# Minibinder variants against cobalamin adenosyltransferase

A phenylalanine stands out on one helical surface of cobalamin adenosyltransferase from Pseudomonadota. In the starting complex, a tyrosine, a tryptophan and an alanine from an 82-residue minibinder gather around its ring. All structures and outcomes here are computed predictions, and none has been measured.

Target sequence: MASFTKHSIDAQTAQNAITAAAAKAKQLGHNMSIAICDEGGISKATLRMDGAAEATMNIAQDKANTCASFGQPTHALWDFIKNDPPLLHGFPACPRVIVFGGGYPIMEDGNLIGAIGVSGGHYSDDMEVARAGLAAIGAPVG

Starting binder: SLEEVLDEAIERARHWNVSGEFESRLKELAKEFARNGEPSEEDVAAFARAIRRLVEEYGRRTSVAARKVYWAFAKYYKENRQ

Predicted starting complex, target first:
Amino acid sequence: MASFTKHSIDAQTAQNAITAAAAKAKQLGHNMSIAICDEGGISKATLRMDGAAEATMNIAQDKANTCASFGQPTHALWDFIKNDPPLLHGFPACPRVIVFGGGYPIMEDGNLIGAIGVSGGHYSDDMEVARAGLAAIGAPVG
Amino acid sequence: SLEEVLDEAIERARHWNVSGEFESRLKELAKEFARNGEPSEEDVAAFARAIRRLVEEYGRRTSVAARKVYWAFAKYYKENRQ
Repeated sequence: MASFTKHSIDAQTAQNAITAAAAKAKQLGHNMSIAICDEGGISKATLRMDGAAEATMNIAQDKANTCASFGQPTHALWDFIKNDPPLLHGFPACPRVIVFGGGYPIMEDGNLIGAIGVSGGHYSDDMEVARAGLAAIGAPVG
Repeated sequence: SLEEVLDEAIERARHWNVSGEFESRLKELAKEFARNGEPSEEDVAAFARAIRRLVEEYGRRTSVAARKVYWAFAKYYKENRQ
């Protein structure tokens, strides 16, 4: 048999994460974009809050894709490269990679099932919003 | 070795929306960058640009697989740099 099992976030869980993240963004006074992708980086659910610029949706999606690709929060990638000049030049040259906060992998029982990306505020607020989404679905909050 | 690390990464990545042709191109690229032993500082950005060109050629659906291969390269480089 030429197949394998992989785990992917379901649509309802993605929706629940977005709902909680959006509520947190509103509490912080921000109009943000929130993106959920599956474990392969394919868009699963997105929300661009009223007033959030189109660019924030693209950035949110890229943060989610980055996390699906590397299995790391986007700020952890910054920590990985910040003191290594060749990596500082290499990572931005890789397509659609974001190395500032607001992206998190979504993990379940050690499996990467998807990722969340948030954009629209300062990176620390983007991170707080993403973490609220993870907490709401019971995923590890990095 | 770099070639072994990249081959393993490509093998693991092939189930992430990649064609056999794209996989073959990744393997060719891995051989090219492993040809002279340990990667240089210049190779780090050069490999990323080569990955970018392949994704541009084969479409954005290949970007996750390509980035997983780049991650393996970057980790190898950081652990083995001189």

That residue, target Phe91, belongs to a hydrophobic patch with Phe70, Leu77, Phe80 and Leu87. Binder helix 4 covers the patch, helix 3 follows the target from Pro86 to Pro95, and helix 1 reaches the target loops bearing Phe4 and Glu39.

Mutations are always in the binder. Each mutant is made from, and compared with, the template: the best design so far, initially the starting binder.

## R67F/W71F

Arg67 hydrogen-bonds to target Ser69 and the Pro95 backbone, while Trp71 sits among target Phe70, Gln72, Leu77, Phe80 and Phe91. In the R67F/W71F mutant, predicted binding is weaker than in the template, which stays.

No reliable pose emerges. Phenylalanine cannot make arginine's hydrogen bonds and covers less surface than tryptophan, so either mutation could be responsible.

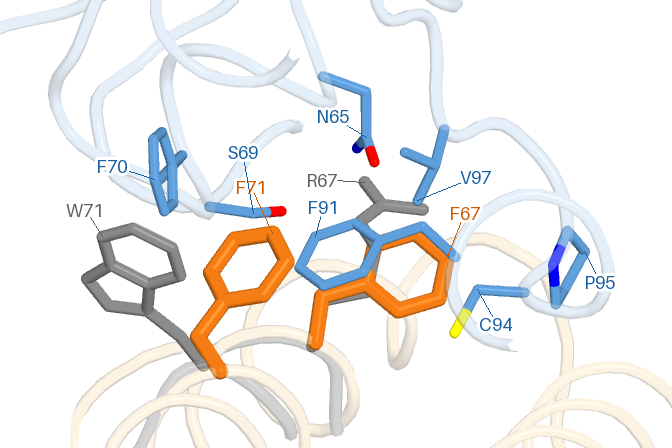
R67F/W71F near target Ser69, Phe70 and Phe91, with old side chains gray, new ones orange and target residues blue. The close-ups each come from a single predicted structure, whose polar contacts are dashed; the text follows the consensus of the predictions, so the two can differ.

## R52W/K78M

Arg52 rests against target Pro95. Lys78 lies across target Phe80 and Leu87 and hydrogen-bonds to the Phe80 backbone. The computed effect of R52W/K78M is unfavorable for binding, and neither mutation is kept.

The binder's placement is uncertain. Methionine lacks lysine's hydrogen-bonding amine, and tryptophan may fit poorly beside the proline.

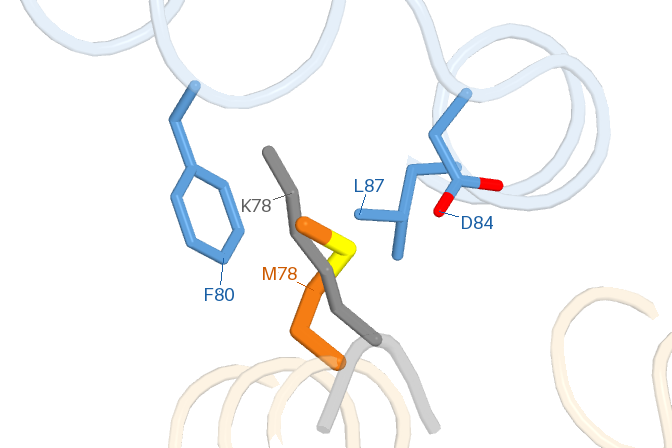
K78M beside target Phe80, Asp84 and Leu87.

## A45I

Ala45, on helix 3, only grazes target Gly90. Following A45I, the complex shows improved predicted binding, and this mutant becomes the template.

Ile45 reaches target His89, and binder Arg52 gains a hydrogen bond to the target's Ala93 backbone. The larger nonpolar side chain probably bridges a gap that alanine leaves open.

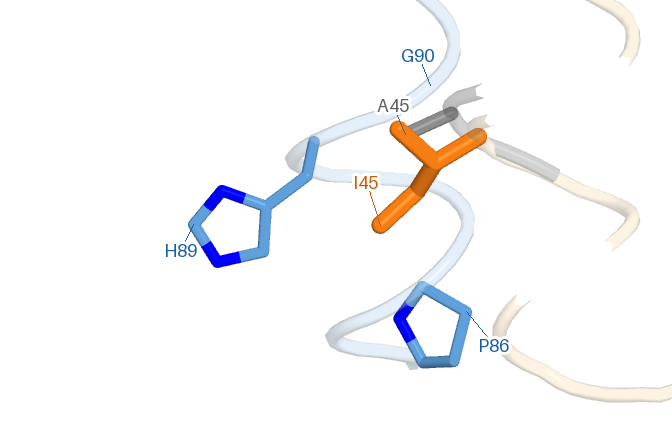
A45I with target Pro86, His89 and Gly90.

## R67K/K68H

In this template, Arg67 hydrogen-bonds to target Asn65, Ser69 and the Pro95 backbone, and leans on Phe70. Binder Lys68 touches target Ser69 and bonds to the Ala68 backbone. In the R67K/K68H mutant, modelled binding is far stronger than in the template, and both mutations are carried forward.

Lys67 keeps arginine's partners and adds target Cys94. His68 only brushes Ser69, and binder His15 picks up target Lys6. The slimmer lysine may settle better into this partly polar site, although the two mutations' contributions cannot be separated.

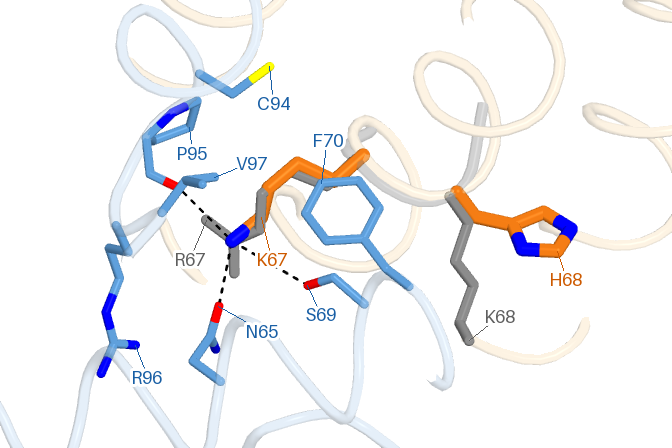
R67K/K68H near target Asn65, Ser69, Cys94 and Pro95.

## V64E/R81Y

Val64 lies against target Gly40, and Arg81, in the binder's tail, forms a salt bridge with target Asp84. The predicted effect of V64E/R81Y is strongly unfavorable for binding, so the template stays.

Glu64 meets target Gly41 and hydrogen-bonds to Asn65, but Tyr81 finds no lasting partner. Binder Ser63 and Lys67 gain contact with target Pro95, while binder His15 loses target Phe4. The lost interactions, including the salt bridge, plausibly outweigh the new ones.

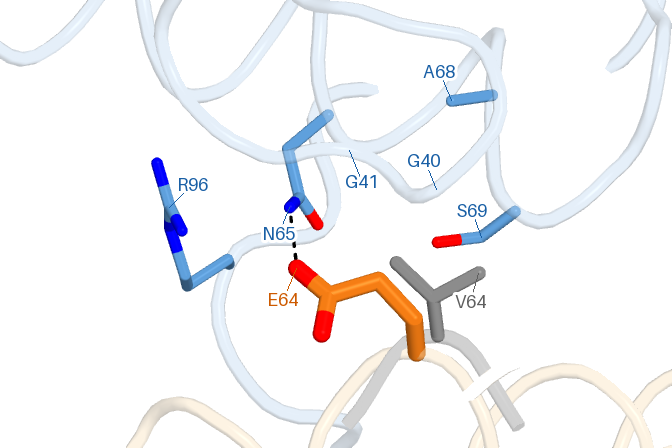
V64E beside target Gly40, Gly41 and Asn65.

## A48L/R81Y

Ala48, on helix 3, sits close against target Gly90 and Ala93, and Arg81 pairs with target Asp84. Following A48L/R81Y, predicted binding is severely impaired, and the pair is dropped.

The complex has no dependable structure. Leucine may be too large for such a close approach, and tyrosine again removes the charge pair.

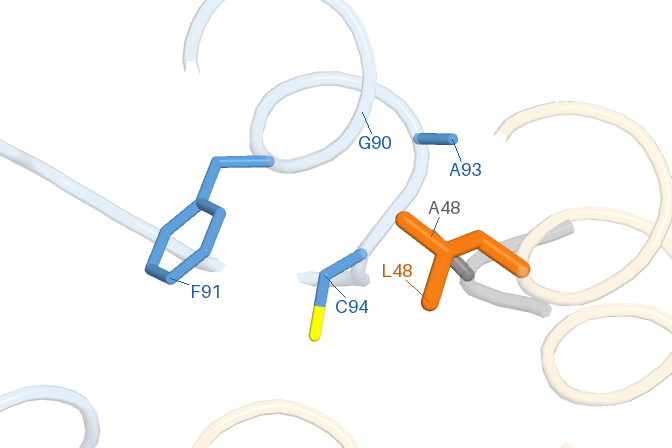
A48L facing target Gly90, Phe91, Ala93 and Cys94.

## H15G/W71F

His15, on helix 1, touches target Phe4 and Lys6, while Trp71 occupies the aromatic patch. The H15G/W71F mutant is expected to bind more weakly than the template and is set aside.

Phe71 reaches the same target residues as tryptophan, whereas Gly15 hardly meets its neighbors. The smaller ring may fill the patch less well, or glycine may cost both contact and helix stability.

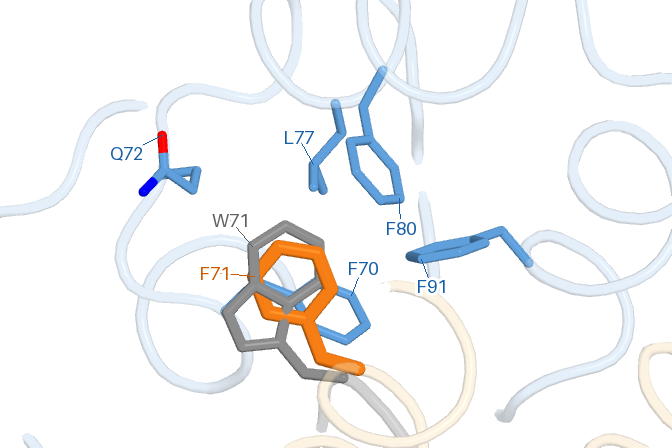
W71F among target Phe70, Gln72, Leu77, Phe80 and Phe91.

## I45M/A74E

Ile45 contacts target His89, and Ala74, on helix 4, faces target Phe91. The modelled effect of I45M/A74E on binding is highly unfavorable, leaving the template as it is.

No trustworthy pose is available. Burying glutamate's charge against an aromatic ring is a likely cost, though this mutant does not isolate it.

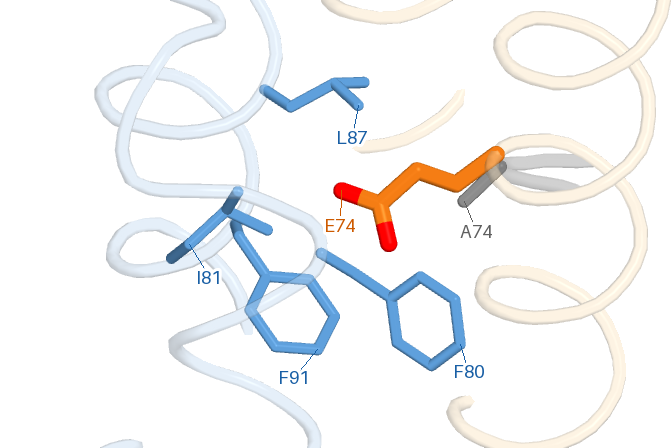
A74E near target Phe80, Ile81, Leu87 and Phe91.

## K67E/Y70A

Lys67 donates hydrogen bonds to target Asn65, Ser69 and the Pro95 backbone. Binder Tyr70 covers target Gly90, Phe91 and Cys94. Following K67E/Y70A, the complex shows greatly impaired computed binding, and neither mutation is retained.

The new contacts cannot be assigned reliably. Glutamate cannot donate to a backbone carbonyl and alanine removes a broad ring, so both may contribute.

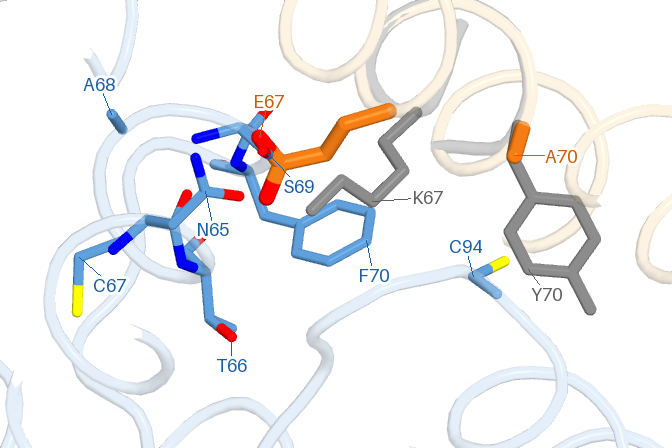
K67E/Y70A laid onto the template's pose, near target Asn65, Ser69, Phe70 and Cys94.

## A48I/R81S

Ala48 nestles against target Gly90 and Ala93, and Arg81 offsets the charge of target Asp84. In the A48I/R81S mutant, the predicted hold on the target is far weaker, so the template stands.

The binding arrangement is unresolved. As with A48L/R81Y, added bulk at 48 comes with a lost salt bridge, and either could explain the result.

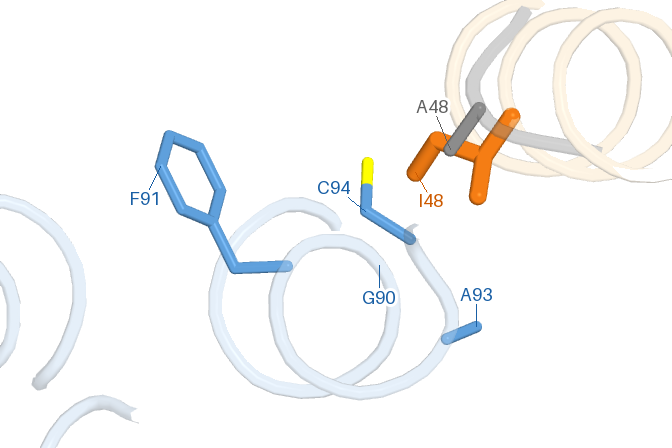
A48I facing target Gly90, Ala93 and Cys94.

## R49F/A74L

Arg49 makes only glancing contact with target Ala93, while Ala74 abuts target Phe91. R49F/A74L is computed to be very unfavorable for binding and is not carried forward.

There is no convincing pose to inspect. Since both glutamate and leucine at 74 accompany large losses, limited space is a reasonable inference, although Phe49 could also be at fault.

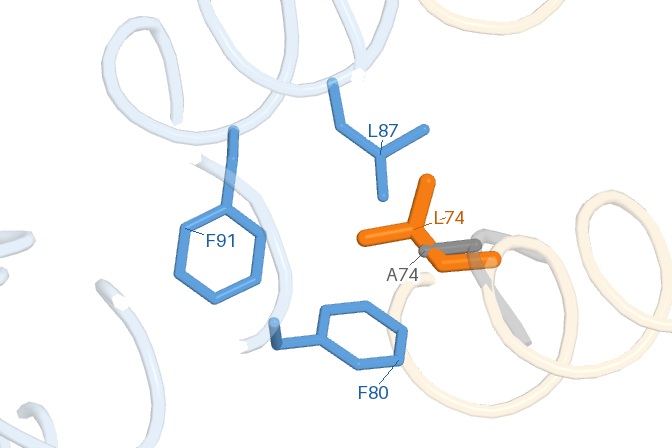
A74L beside target Phe80, Leu87 and Phe91.

## V44P/I45V

Val44, near the start of helix 3, touches target Pro86 and Leu87, and Ile45 touches target His89. Following V44P/I45V, the complex shows improved modelled binding, and this mutant becomes the template.

Pro44 and Val45 keep the same partners, so the contacts do not explain the gain. Proline often suits a helix's first turn and might steady this one.

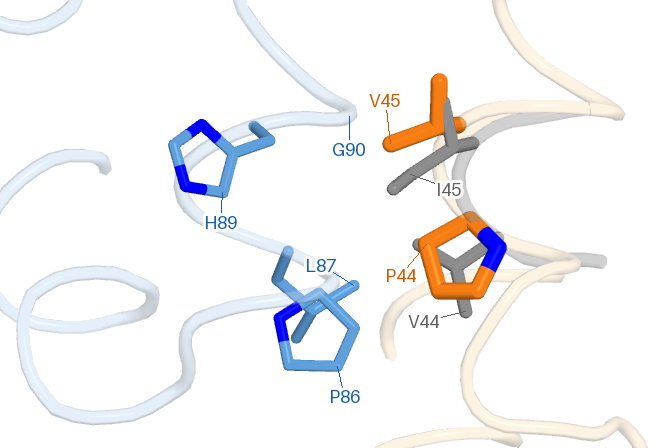
V44P/I45V with target Pro86, Leu87, His89 and Gly90.

## W16H

Trp16, on helix 1, hydrogen-bonds to the target's Glu39 backbone and lies over Gly40. In the W16H mutant, predicted binding is about as strong as in the template, which keeps its tryptophan.

His16 merely skims that loop. Binder His15 loses target Lys6, while binder Ser63 gains target Pro95. The tryptophan's contacts seem to add little, or their loss is offset.

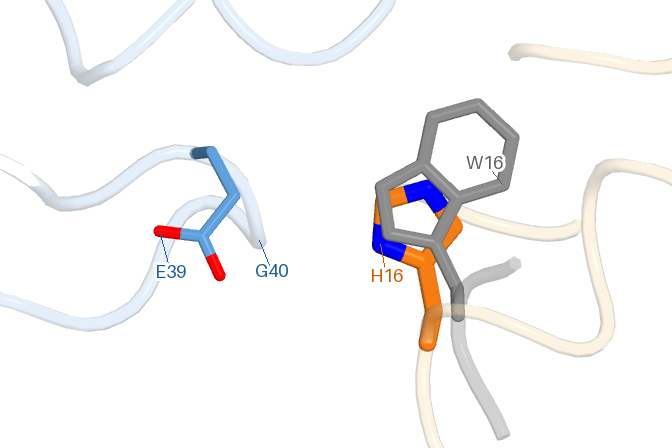
W16H beside target Glu39 and Gly40.

## V45M

Val45 rests on target His89. The computed effect of V45M is roughly neutral for binding, and valine stays.

Met45 also meets His89. Valine, isoleucine and methionine all reach this ring, suggesting that nonpolar contact matters more than exact shape. This tolerance also points toward Glu74 as the problem in I45M/A74E, although that template was different.

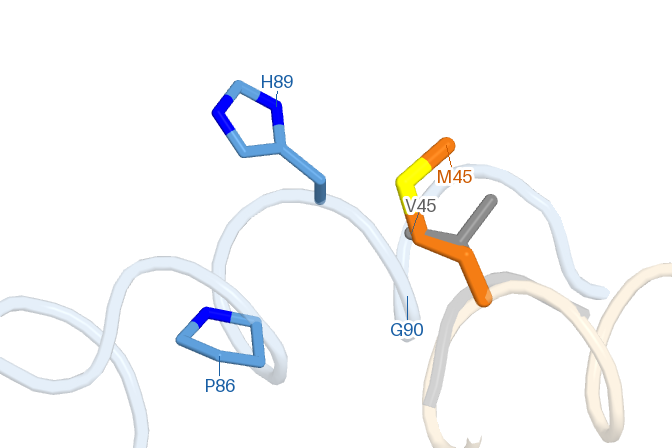
V45M with target Pro86, His89 and Gly90.

## R52M/A74E

Arg52 now hydrogen-bonds to the target backbone at Ala93 and Cys94 and lies along Pro95. Binder Ala74 faces target Phe91. Following R52M/A74E, predicted binding is sharply impaired, and the template is unchanged.

The binder cannot be placed with confidence. Methionine gives up the backbone hydrogen bonds, but glutamate in the hydrophobic patch might be enough to explain the loss.

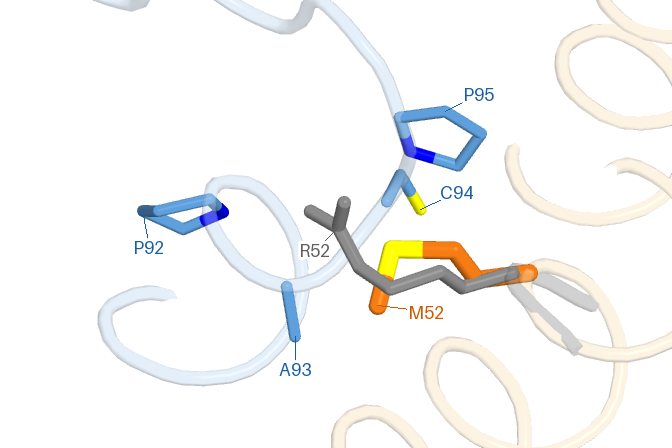
R52M laid onto the template's pose, near target Ala93, Cys94 and Pro95.

## K67L/K78F

Both lysines combine nonpolar contact with hydrogen bonds: Lys67 to target Asn65, Ser69 and the Pro95 backbone, and Lys78 to the target's Phe80 backbone. The K67L/K78F mutant is modelled to bind about as strongly as the template and does not replace it.

Those hydrogen bonds vanish, but Leu67 fits against target Ser69, Phe70, Cys94 and Val97, and Phe78 still covers target Phe80 and Leu87. Binder Ile51 gains target Pro95, and binder Ser63 bonds to target Asn65, while binder His15 and Tyr70 lose target Lys6 and Gly90, respectively. The new contacts appear to balance the losses.

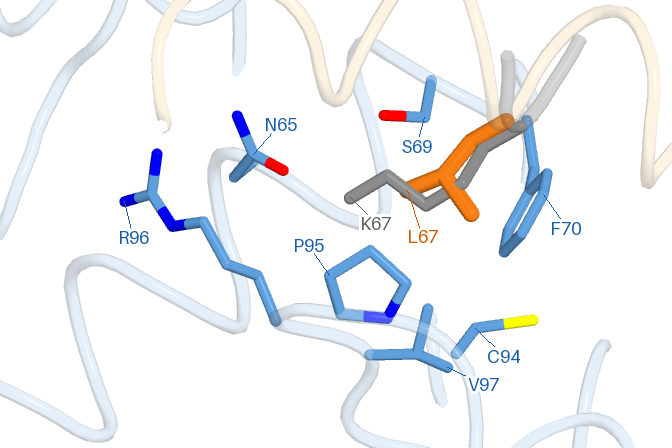
K67L among target Ser69, Phe70, Cys94 and Val97.

## K67M/K75G

Lys67 links target Asn65 and Ser69 to the Pro95 backbone, and Lys75 lies against target Phe80. The predicted effect of K67M/K75G is strongly unfavorable for binding, so both lysines remain.

Met67 touches target Ser69, Phe70, Cys94 and Pro95 without hydrogen bonding. Gly75 has no stable contact, and binder Tyr70 loses target Gly90. Because K67L/K78F tolerates a nonpolar residue at 67, suspicion falls on glycine, which uncovers Phe80 and may loosen helix 4, but its effect is not isolated.

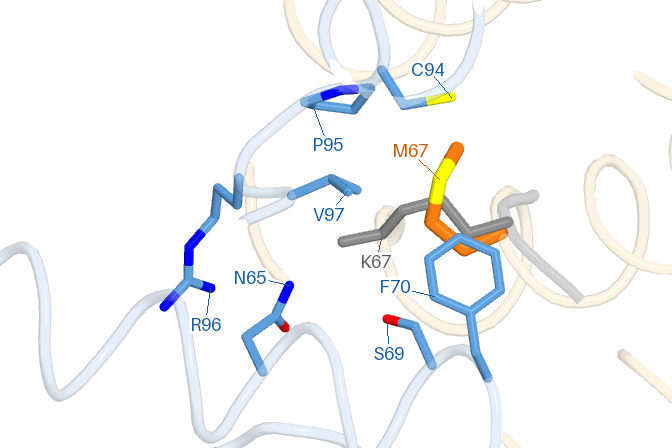
K67M among target Ser69, Phe70, Cys94 and Pro95.

## K67W/K75A

Lys67 fits between target Ser69, Phe70 and Cys94, while Lys75 flanks target Phe80. Following K67W/K75A, the complex shows much poorer computed binding, and the pair is discarded.

No credible pose results. Tryptophan may overfill the site. Alanine suits a helix but is short, so losing contact with Phe80 could be a cost shared with the glycine mutant.

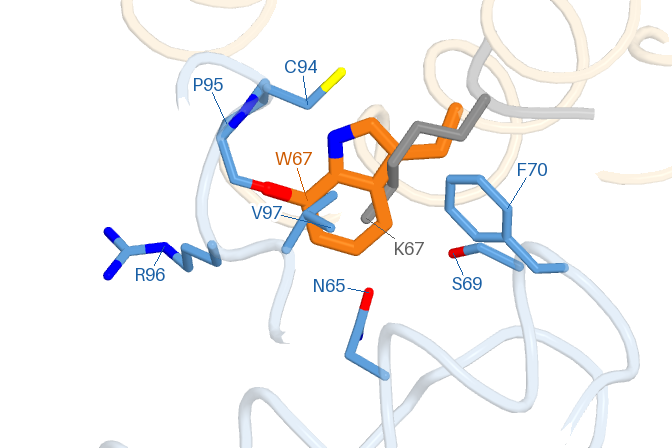
K67W near target Asn65, Ser69, Phe70 and Cys94.

## R60V/Y70A

Arg60 touches target Arg96 despite their like charges, and binder Tyr70 spans target Gly90, Phe91 and Cys94. In the R60V/Y70A mutant, predicted binding is far weaker than in the template, which is retained.

The interface geometry is uncertain. Any relief of charge repulsion seems insufficient, and poor results for both Y70A mutants suggest that the ring matters, though it is never removed alone.

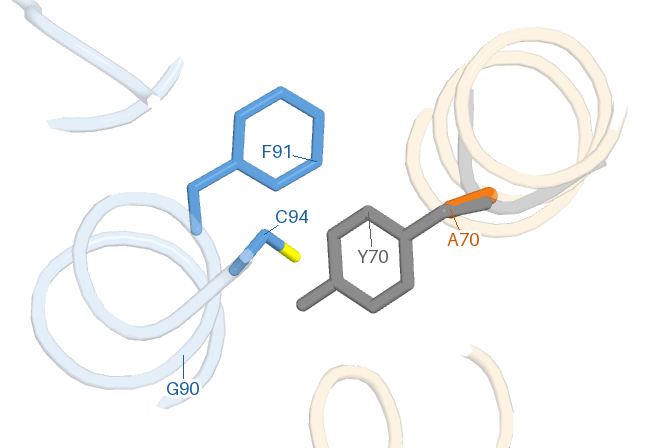
Y70A facing target Gly90, Phe91 and Cys94.

## The resulting design

The best design overall is the template produced by V44P/I45V. It differs from the starting binder by V44P/A45V/R67K/K68H and is predicted to bind far better, with a confidently modelled interface.

Final binder: SLEEVLDEAIERARHWNVSGEFESRLKELAKEFARNGEPSEEDPVAFARAIRRLVEEYGRRTSVAAKHVYWAFAKYYKENRQ

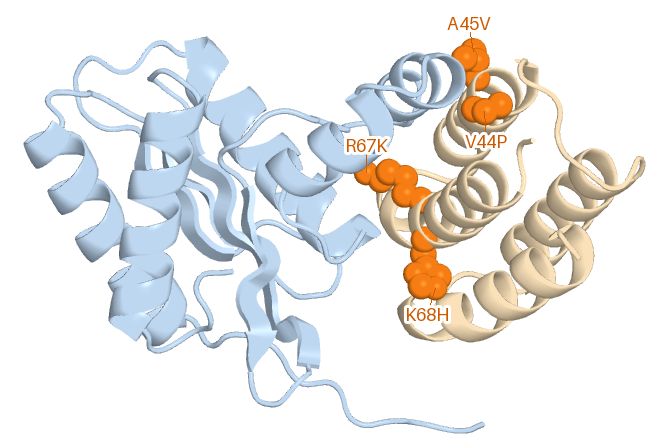
The whole final complex, with the target pale blue, the binder pale orange and side chains that differ from the start as orange spheres.

## What this target wants from a binder

The predictions favor large aromatics on helix 4, Tyr70 and Trp71, over the patch around target Phe91. They favor alanine at binder positions 48 and 74, where the chains approach closely. On helix 3, proline at 44 works well together with a medium-sized nonpolar residue at 45 that reaches target His89.

Around this core, the favored binder has Arg52 bonding to the target backbone, Lys75 against target Phe80, and Arg81 paired with target Asp84. Lysines suit 67 and 78, although leucine and phenylalanine together do about as well. Histidine is acceptable at 16 and 68 despite making little contact.

The predictions disfavor bulk at 48 or 74, smaller residues at 15, 70, 71 or 75, glutamate or aromatics at 67, and loss of arginine at 52 or 81. These warnings all come from paired mutations, so the share belonging to each position remains an inference.